# Side-chain changes in a nanobody designed against a SnoaL-like protein

The target was a SnoaL-like domain-containing protein from Lentilactobacillus.

Target sequence: MSEKEQTINQYFQLSDQASKSQAALHSIIELFADDAEIFGATGETCAGTKAITNFFTDFFNRNVKLKHLCHVFMADNHYKAEWAVSGQKKTGDLFALHGYDTYEFDSTNHIKYLKVTIAN

Starting nanobody, numbered sequentially along the chain: QVQLQESGGGLVQPGGSLRLSCTASESIFIIDTMGWYRQISGKERELVARINMLGGETDYSDSVKGRFTITRDNTKNTVYLQMNSLKRGDTAVYYCNAILSKYGKTLNIWGQGTQVTVSS

Co-folded model of the target and the binder:
């Protein structure tokens, strides 16, 4: 398993912890390069440490529980992940989503680019 | 370099109110906590209030509980200290503090200090 595949698997593992663990939330943010860009499924975009910190902090603070399954693979010369998540928001609402991520990494194995797409 | 910009001090009568603000400059580091310490003349610097910037948890010294409130605005890297029911014993220099970290490296940053004087 490549170092990049390990990083993606760690991202999903930490994502299941970050709503209940500030250390896990901090660790997710540290997976990203200082100048990383995130392109979210609803059209939101984040660039740089401040925006990425706020993006993940807002997301995980709105949720009480998340559980992901993921499959990391290579396609079109990119690392990708197919994922499914079930979750519960702090409002009590349950949800489930299925989606795909596309990743690029910098030379230090930090995520420099993440694009999230929701599958229909 | 991370810098803290403080504002809001001054002279107020007993029973009055002041609001302090502190903004951290942007950096590659994740802001873990922000808050205020104060130095009463002839005493050591002591905690007043702090807030976890990721989880929002607060910590107050006993001497200010119920009178002071710390809040955060992560979009501005800013914290506010609302100081109500001020007493002569609250006269001090108030120092903003921030703890930042990334990749195991920790920064402990202090502001230049803001004089608060409670006097008739």
């Amino acid at each position: 398993m490549s170092e990049k595949e390990q990083t993606i698997n760690q991202y999903f593992q930490l994502s299941d912890q970050a709503s209940k663990s500030q250390a896990a939330l901090h660790s997710i943010i540290e997976l990203f390069a200082d100048d990383a860009e995130i392109f979210g499924a609803t059209g939101e975009t984040c660039a740089g440490t401040k925006a990425i910190t706020n993006f993940f902090t807002d997301f995980f603070n709105r949720n009480v529980k998340l559980k992901h399954l993921c499959h990391v693979f290579m396609a079109d010369n990119h690392y990708k992940a197919e994922w499914a998540v079930s979750g519960q928001k702090k409002t009590g609402d349950l949800f489930a989503l299925h989606g795909y991520d596309t990743y690029e990494f910098d030379s230090t194995n930090h995520i420099k680019y993440l694009k999230v797409t929701i599958a229909n | 370099q991370v810098q803290l910009q403080e504002s809001g001090g001054g002279l107020v009568q007993p029973g009055g109110s002041l609001r302090l603000s502190c903004t951290a400059s942007e950096s590659i580091f994740i802001i873990d906590t922000m808050g205020w310490y104060r130095q009463i003349s002839g005493k050591e610097r002591e905690l007043v209030a702090r807030i976890n910037m990721l989880g929002g948890e607060t910590d107050y010294s006993d001497s200010v509980k119920g009178r002071f409130t710390i809040t955060r605005d992560n979009t501005k890297n800013t914290v506010y200290l609302q100081m109500n029911s001020l007493k002569r014993g609250d006269t001090a220099v108030y120092y903003c503090n921030a703890i930042l970290s990334k990749y195991g490296k920790t920064l402990n940053i202090w502001g230049q200090g803001t004089q608060v004087t409670v006097s008739s």

All structures and binding outcomes here were computed, and none was measured experimentally.

## Round 1: Glu26Met and Asn52Glu

The Glu26Met/Asn52Glu variant was predicted to bind far more weakly than the template, the best design so far and here the starting nanobody. Glu26 in CDR1 had formed a salt bridge with target Lys50, and Asn52 in CDR2 a hydrogen bond with target Gln22. Methionine cannot pair with a charge, while glutamate is longer than asparagine and negative. No reliable complex emerged, and either change could have been responsible. Both were discarded.

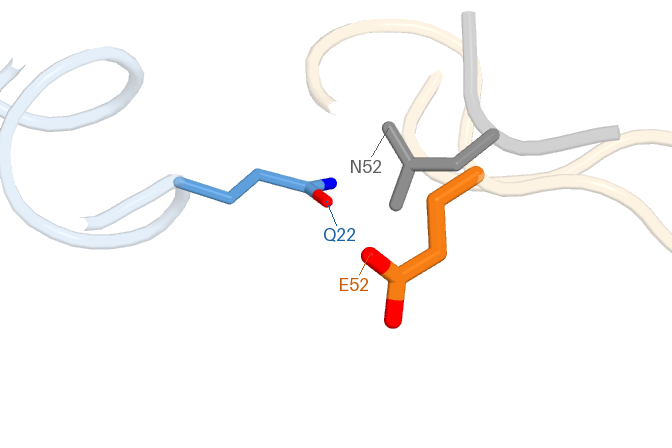
Asn52Glu beside target Gln22, with the old side chain in gray, the new one in orange and target residues in blue. The close-ups each come from a single predicted structure, whose polar contacts are dashed; some don't hold up in repeat predictions, and the text doesn't count them.

## Round 2: Leu54Ile

Under Leu54Ile, predicted binding was much worse, and the change was dropped. Leu54 in CDR2 had rested against target His26, its backbone hydrogen-bonded to target Asn61, whereas the variant could not be placed with confidence. Isoleucine is similarly hydrophobic but branches closer to the backbone, which suggested that shape mattered here.

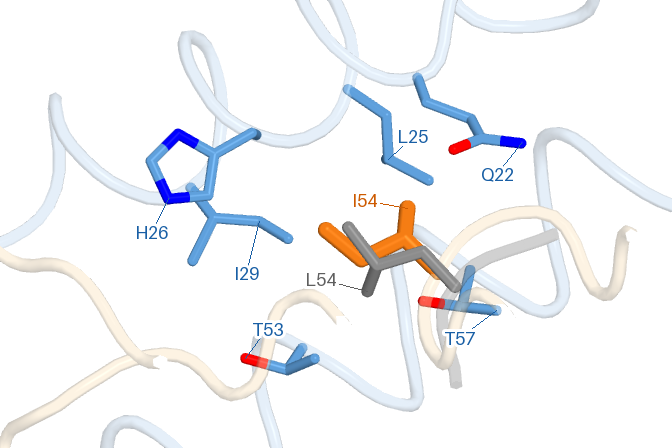
Leu54Ile with target Gln22, Leu25, His26, Ile29, Thr53 and Thr57.

## Round 3: Lys102Arg

Lys102Arg yielded a binder predicted to grip the target more firmly, and it became the template. Lys102 in CDR3 had lain against target Glu30 and formed a salt bridge with Asp34. Arginine paired with both acids and also hydrogen-bonded to target Thr49 and the backbone of Ile29 and Phe32. Its broad guanidinium group donates hydrogen bonds in several directions, which probably explained the gain. Binder Tyr103 meanwhile exchanged a hydrogen bond to target His110 for one to the Phe32 backbone.

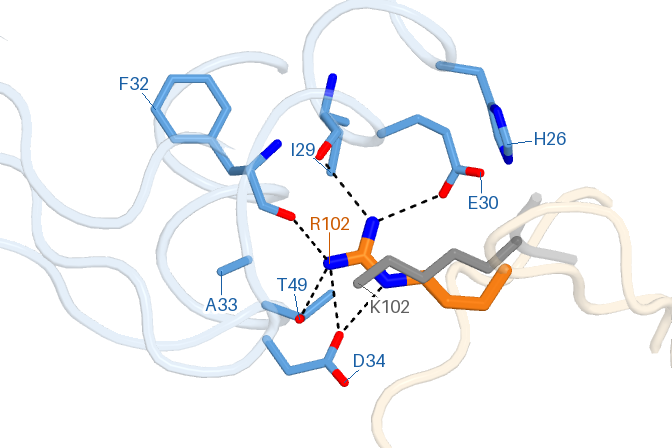
Lys102Arg with target residues including Ile29, Glu30, Phe32, Asp34 and Thr49.

## Round 4: Ile30Gln

Bearing Ile30Gln, the binder was expected to bind much less strongly, and the template was retained. Ile30 in CDR1 had nestled against His26, Ile29 and Glu30 on a target helix. With glutamine, no dependable binding arrangement was found. A polar amide was probably a poor substitute for a hydrocarbon on this partly hydrophobic surface.

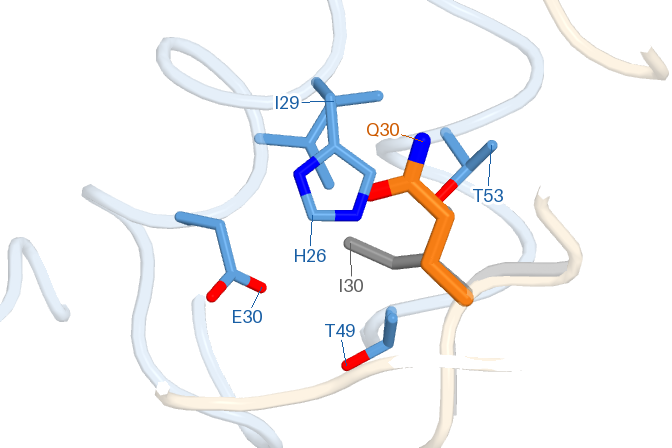
Ile30Gln, laid onto the template's pose, with target His26, Ile29, Glu30, Thr49 and Thr53.

## Round 5: Ile28Lys

The Ile28Lys variant was predicted to bind more strongly than the template and replaced it. Both the old and new CDR1 side chains leaned against target Asp34, so the contacts alone did not explain the gain. A positive charge plausibly suited this acidic neighbor better than a hydrocarbon did.

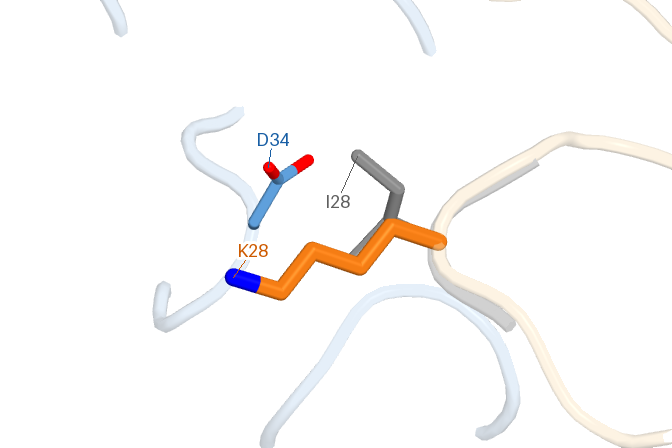
Ile28Lys beside target Asp34.

## Round 6: Asp32Glu

Under Asp32Glu, computed binding was essentially unaffected, and the change was not adopted. Asp32 in CDR1 had hydrogen-bonded to target His26. Glutamate kept that bond and, being one methylene longer, also lay against the histidine. The position evidently had room for the extra length, but the added contact brought no clear benefit.

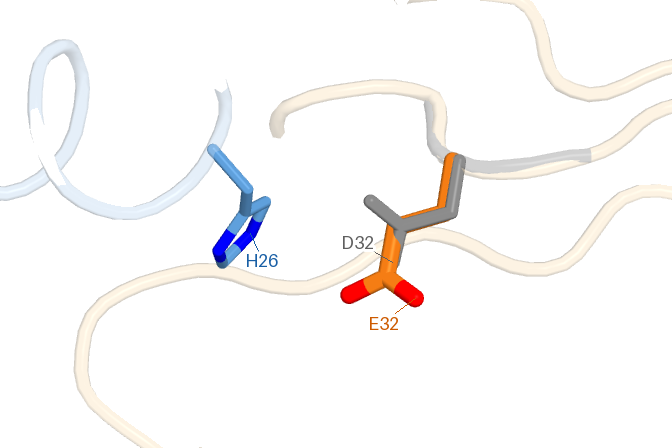
Asp32Glu beside target His26.

## Round 7: Asp32Leu and Asn52Gly

Together, Asp32Leu and Asn52Gly gave a binder predicted to hold the target more firmly, and both were carried forward. Leu32 replaced the hydrogen bond to target His26 with nonpolar contact. Gly52 gave up asparagine's bond to target Gln22 and only grazed that residue, but neighboring binder Met53 now settled against target Gln22 and Leu25 and bonded to Gln22 through its backbone. Binder Glu57 and Ser101 lost their hydrogen bonds to target Gln22 and His26, respectively.

Trading polar contacts for hydrophobic ones may have paid off, although neither change could be credited alone.

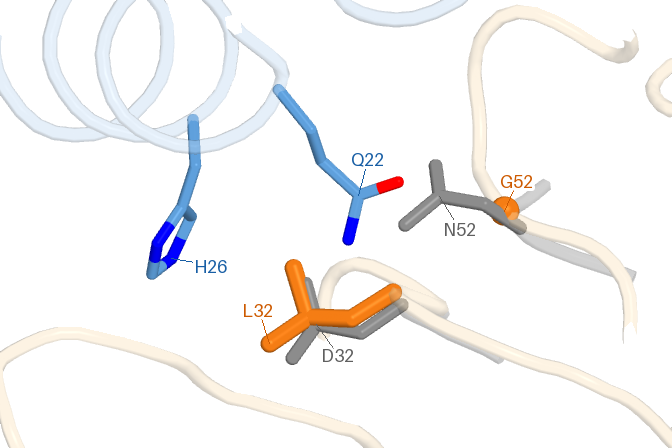
Asp32Leu and Asn52Gly with target Gln22 and His26.

## Round 8: Gly52Leu and Arg102Lys

With Gly52Leu and Arg102Lys, the binder was modelled as binding far less strongly, and neither change was kept. Leu52 made fuller contact with target Gln22, while binder Met53 lost its hold on Gln22 and Leu25. Lys102 still reached target Asp34 and Thr49 but lacked arginine's salt bridges and backbone bonds. Round 3 made the return to lysine a likely contributor, though the bulk of leucine may have added to the loss.

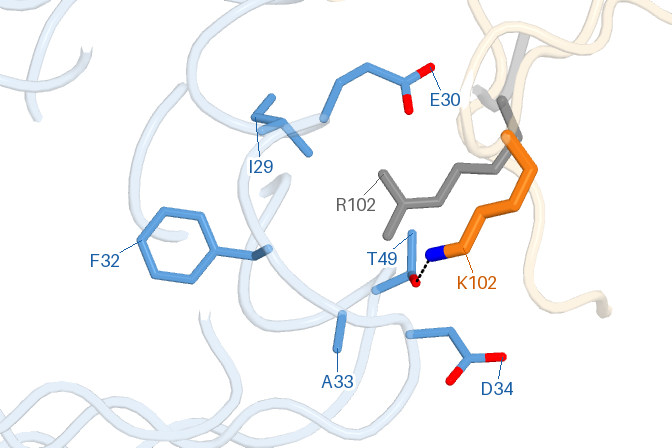
Arg102Lys with target Ile29, Glu30, Phe32, Ala33, Asp34 and Thr49.

## Round 9: Arg102Trp

The Arg102Trp variant was expected to show much weaker binding and was set aside. Tryptophan merely brushed target Glu30 and Asp34, and arginine's network of salt bridges and hydrogen bonds disappeared. New bonds from binder Ser101 to target His26 and Glu30 did not compensate. This acidic site appeared to need charge and well-placed hydrogen-bond donors more than bulk.

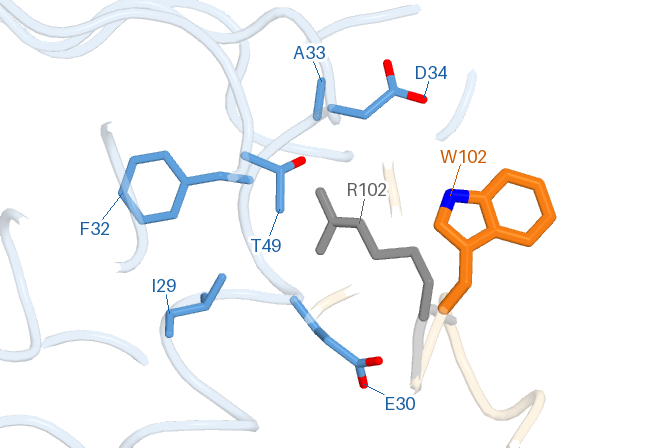
Arg102Trp with target Ile29, Glu30, Phe32, Ala33, Asp34 and Thr49.

## Round 10: Tyr103Leu

Under Tyr103Leu, predicted binding was worse, so tyrosine stayed. Leucine preserved this CDR3 position's backbone hydrogen bond to target Glu30 and its contact with His110. It lost the close fit against Glu30 and the hydrogen bond to the target's Phe32 backbone. Tyrosine's flat ring and hydroxyl probably served this site in ways a smaller aliphatic group could not.

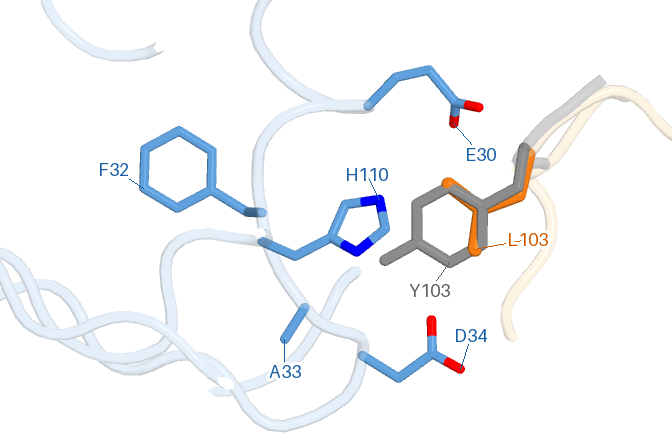
Tyr103Leu with target Glu30, Phe32, Ala33, Asp34 and His110.

## Round 11: Leu32Met and Leu54Asn

Leu32Met with Leu54Asn yielded a far looser predicted grip, and the pair was rejected. Met32 made no consistent contact, whereas leucine had touched target His26. The binder's new Asn54 hydrogen-bonded to target Thr57, replacing leucine's contacts with Leu25 and Asn61. The whole binder appeared to have shifted: its Ile30 moved from target His26 toward Lys50 and Thr53, and its Glu26 lost the salt bridge to Lys50. Either leucine may have helped maintain the earlier pose.

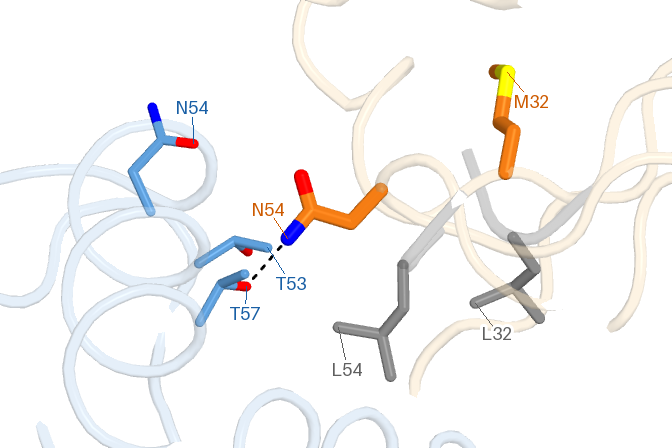
Leu54Asn and Leu32Met, with the old binder laid onto the new pose, and target Thr53, Asn54 and Thr57.

## Round 12: Ser101His and Tyr103Asn

Carrying Ser101His and Tyr103Asn, the binder was predicted to bind much less strongly, and the template stood. In CDR3, His101 hydrogen-bonded to target His26 and Glu30, which serine had only skimmed. Asn103 kept the backbone bond to Glu30 and bonded to target His110, but lost tyrosine's packing and its bond to the Phe32 backbone. The new polar contacts may have been poor compensation for the ring, although histidine could also have been unfavorable.

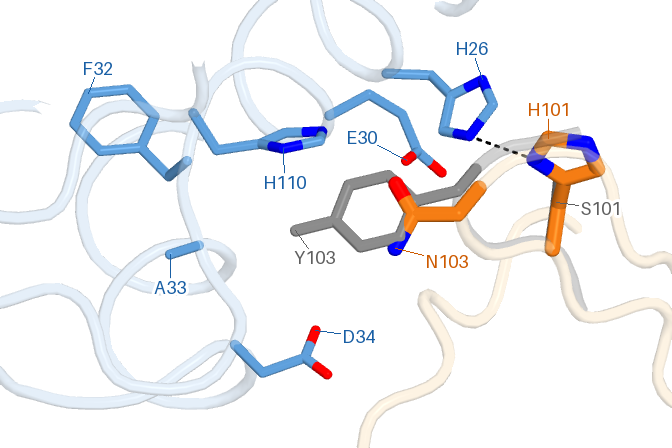
Tyr103Asn and Ser101His with target residues including His26, Glu30, Phe32 and His110.

## Round 13: Ile30Lys and Arg102Trp

The Ile30Lys/Arg102Trp variant was expected to bind far more weakly and was not pursued. It gave no credible complex. Lysine put a charge where isoleucine had covered target His26 and Ile29, and tryptophan removed the charge that had paired with target Glu30 and Asp34. Since Arg102Trp alone had been very costly in round 9, the effect of Lys30 remained uncertain.

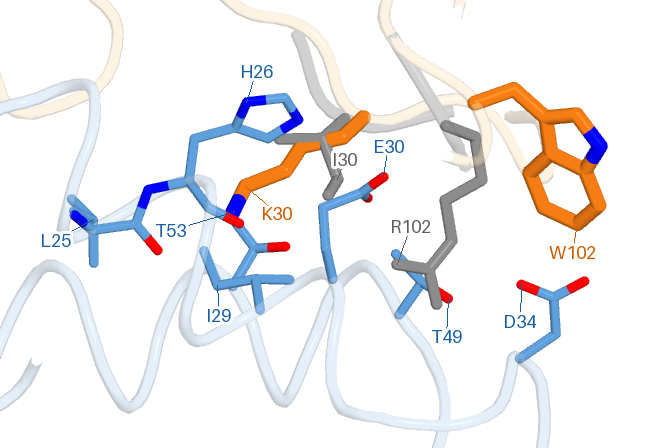
Ile30Lys and Arg102Trp, laid onto the template's pose, with target residues including His26, Ile29, Glu30 and Asp34.

## Round 14: Ile30Gln and Tyr103Met

Under Ile30Gln and Tyr103Met, modelled binding was much worse, and both were discarded. Gln30 retained contact with target His26 and Ile29 and even added a hydrogen bond to His26. Met103, like leucine earlier, lost the fit against target Glu30 and the bond to Phe32, while binder Arg102 released target Thr49. Burying an amide costs it favorable contacts with water, so glutamine's new bond need not have been a net gain. The two effects could not be separated.

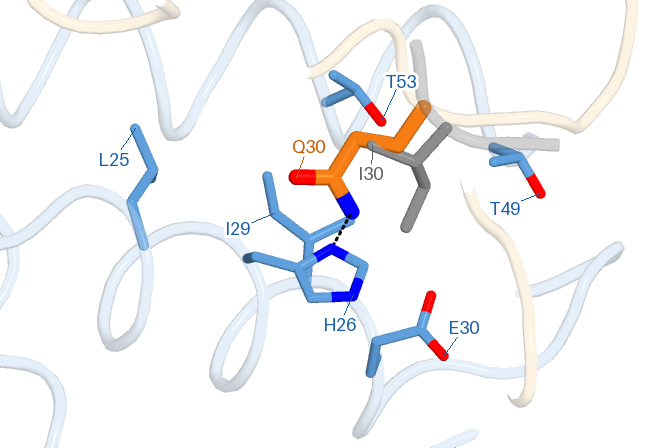
Ile30Gln with target residues including His26, Ile29 and Glu30.

## Round 15: Gly52Ala and Ser101Ile

Gly52Ala with Ser101Ile produced a binder predicted to grip much less firmly, leaving the template unchanged. Ile101 pressed against target His26, which serine had hardly reached, while Ala52 lost glycine's faint contact with target Gln22. CDR2 also rearranged: Met53 left target Gln22 and Leu25, Leu54 met His26, and the Gly55 backbone bonded to Gln22. Crowding near the histidine or the altered loop may have been responsible, but the contacts did not settle which.

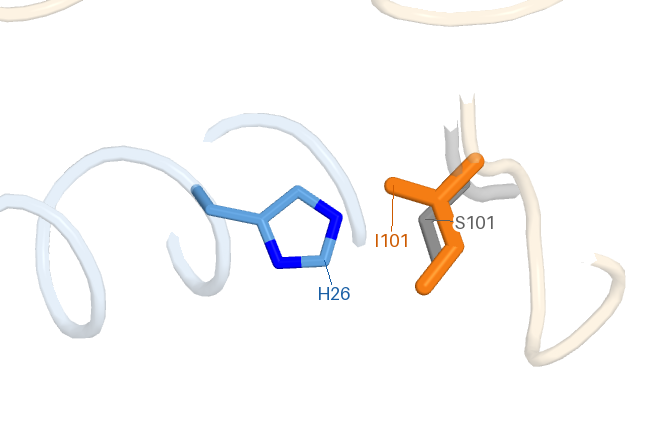
Ser101Ile beside target His26.

## Round 16: Gly52Asn and Glu57Asp

Bearing Gly52Asn and Glu57Asp, the binder was predicted to bind more strongly and became the template. The restored Asn52 rested against target Gln22, while the shorter Asp57 gave up glutamate's marginal contact with it. Between them in CDR2, Gly55 gained a backbone hydrogen bond to target Asn61. The pair may have seated the loop better, though neither change was isolated. The result also showed that glycine was not essential at position 52.

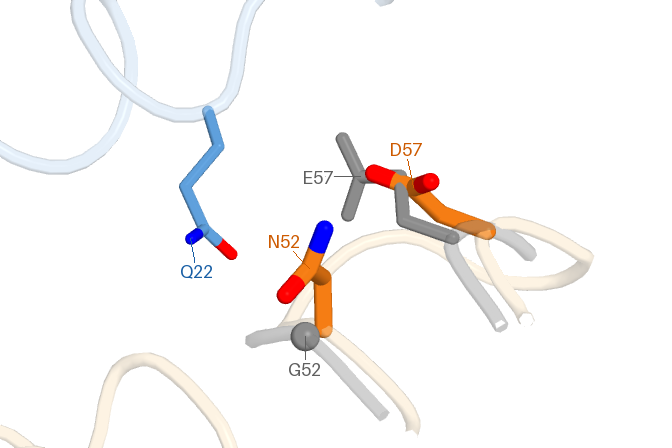
Gly52Asn and Glu57Asp with target Gln22.

## Round 17: Ser101Val and Tyr103Val

The Ser101Val/Tyr103Val variant was expected to show far weaker binding and was dropped. Its position on the target could not be established. Serine had sat at the fringe of target His26 and Glu30, while tyrosine had engaged Glu30, Phe32 and His110. Valine lacks tyrosine's reach and hydroxyl, and β-branched residues on both sides of Arg102 may also have constrained CDR3.

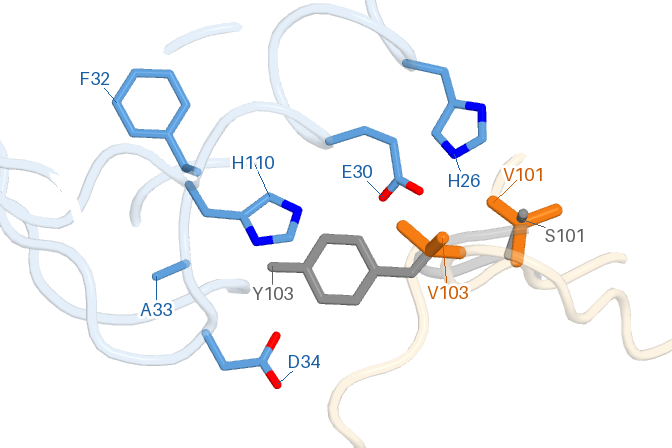
Tyr103Val and Ser101Val, laid onto the template's pose, with target residues including His26, Glu30, Phe32 and His110.

## Round 18: Leu54Glu and Arg102Pro

Under Leu54Glu and Arg102Pro, computed binding was much worse, with no trustworthy pose, and neither was retained. Glutamate introduced a charge where leucine had lain against target Lys20 and Leu25. Proline removed arginine's bonds around target Glu30 and Asp34 and restricted the backbone. Either could plausibly have disrupted the interface.

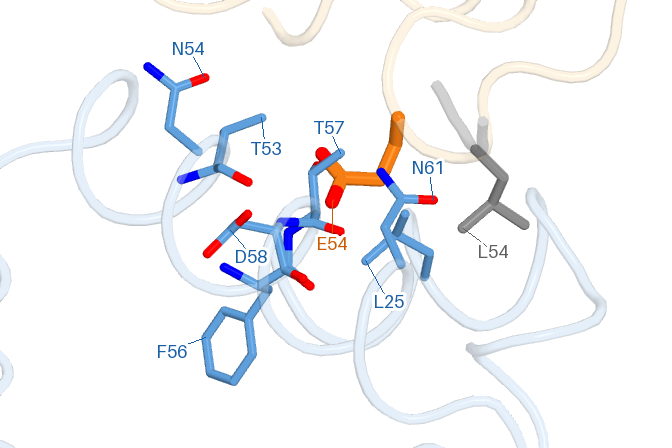
Leu54Glu, laid onto the template's pose, with target residues including Leu25, Thr57, Asp58 and Asn61.

## Round 19: Thr58Pro

Thr58Pro yielded a binder predicted to grip about as firmly as the template, which was kept. Neither threonine nor proline at this CDR2 position made lasting contact with the target. Binder Met53 lost target Gln22 and Leu25, but Leu54 gained Gln22 and His26, and Ile30 gained Glu30. These shifts apparently balanced, suggesting that the Met53 contacts were replaceable.

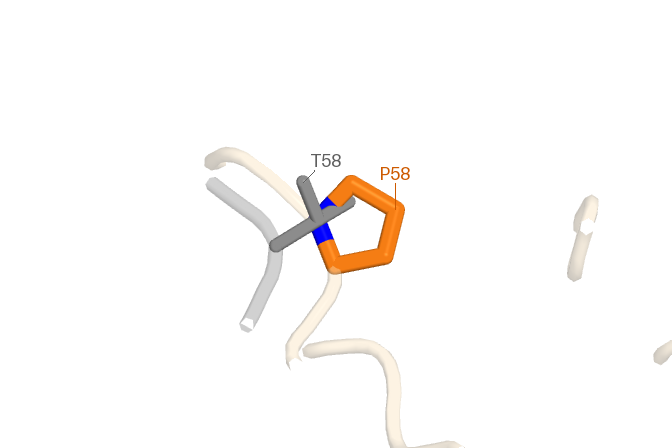
Thr58Pro, with no target residue close enough to be drawn.

## The resulting design

The best design came from round 16 and was predicted to bind far better than the starting nanobody, with a confidently modelled interface. It carried Ile28Lys, Asp32Leu, Glu57Asp and Lys102Arg, with position 52 back at its original asparagine.

Final sequence: QVQLQESGGGLVQPGGSLRLSCTASESKFIILTMGWYRQISGKERELVARINMLGGDTDYSDSVKGRFTITRDNTKNTVYLQMNSLKRGDTAVYYCNAILSRYGKTLNIWGQGTQVTVSS

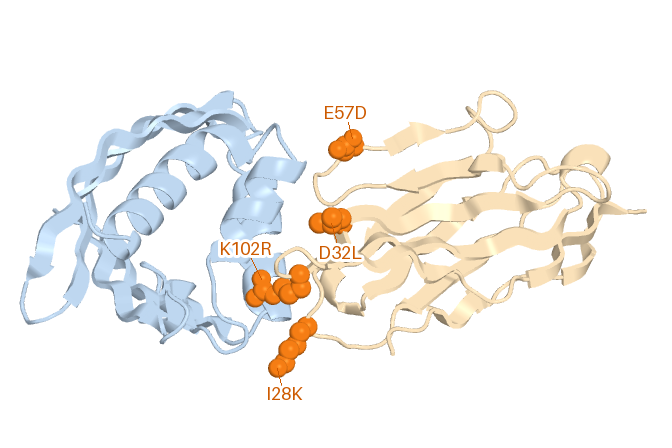
The final complex, with the target in pale blue, the binder in pale orange and the side chains that differ from the start as orange spheres.

## What the predictions favor against this target

The predictions favored positive charge facing target Glu30 and Asp34. Arginine at binder position 102 paired with both acids and bonded to the nearby backbone, outperforming lysine and tryptophan. Lysine was preferred to isoleucine at position 28 and formed a salt bridge with Asp34 in the final model. Tyrosine at 103 supplied a ring against target Glu30 and His110 and a hydrogen bond to the Phe32 backbone.

Along the target helix bearing Leu25, His26 and Ile29, the favored side chains were hydrophobic, particularly binder Ile30 and Leu54, where even isoleucine was a poor replacement. Leu32 covered target His26, though its benefit appeared only in a paired change. Near target Gln22, the best design combined Asn52, Met53 and Asp57, while binder Glu26 kept its salt bridge to target Lys50.

The predictions argued against polar residues at binder positions 30 and 54 and against giving up Arg102 or Tyr103. Larger residues at 101 also fared badly, but were tried only alongside other changes. A new hydrogen bond was no guarantee of better predicted binding, especially when it came at the expense of well-fitted packing.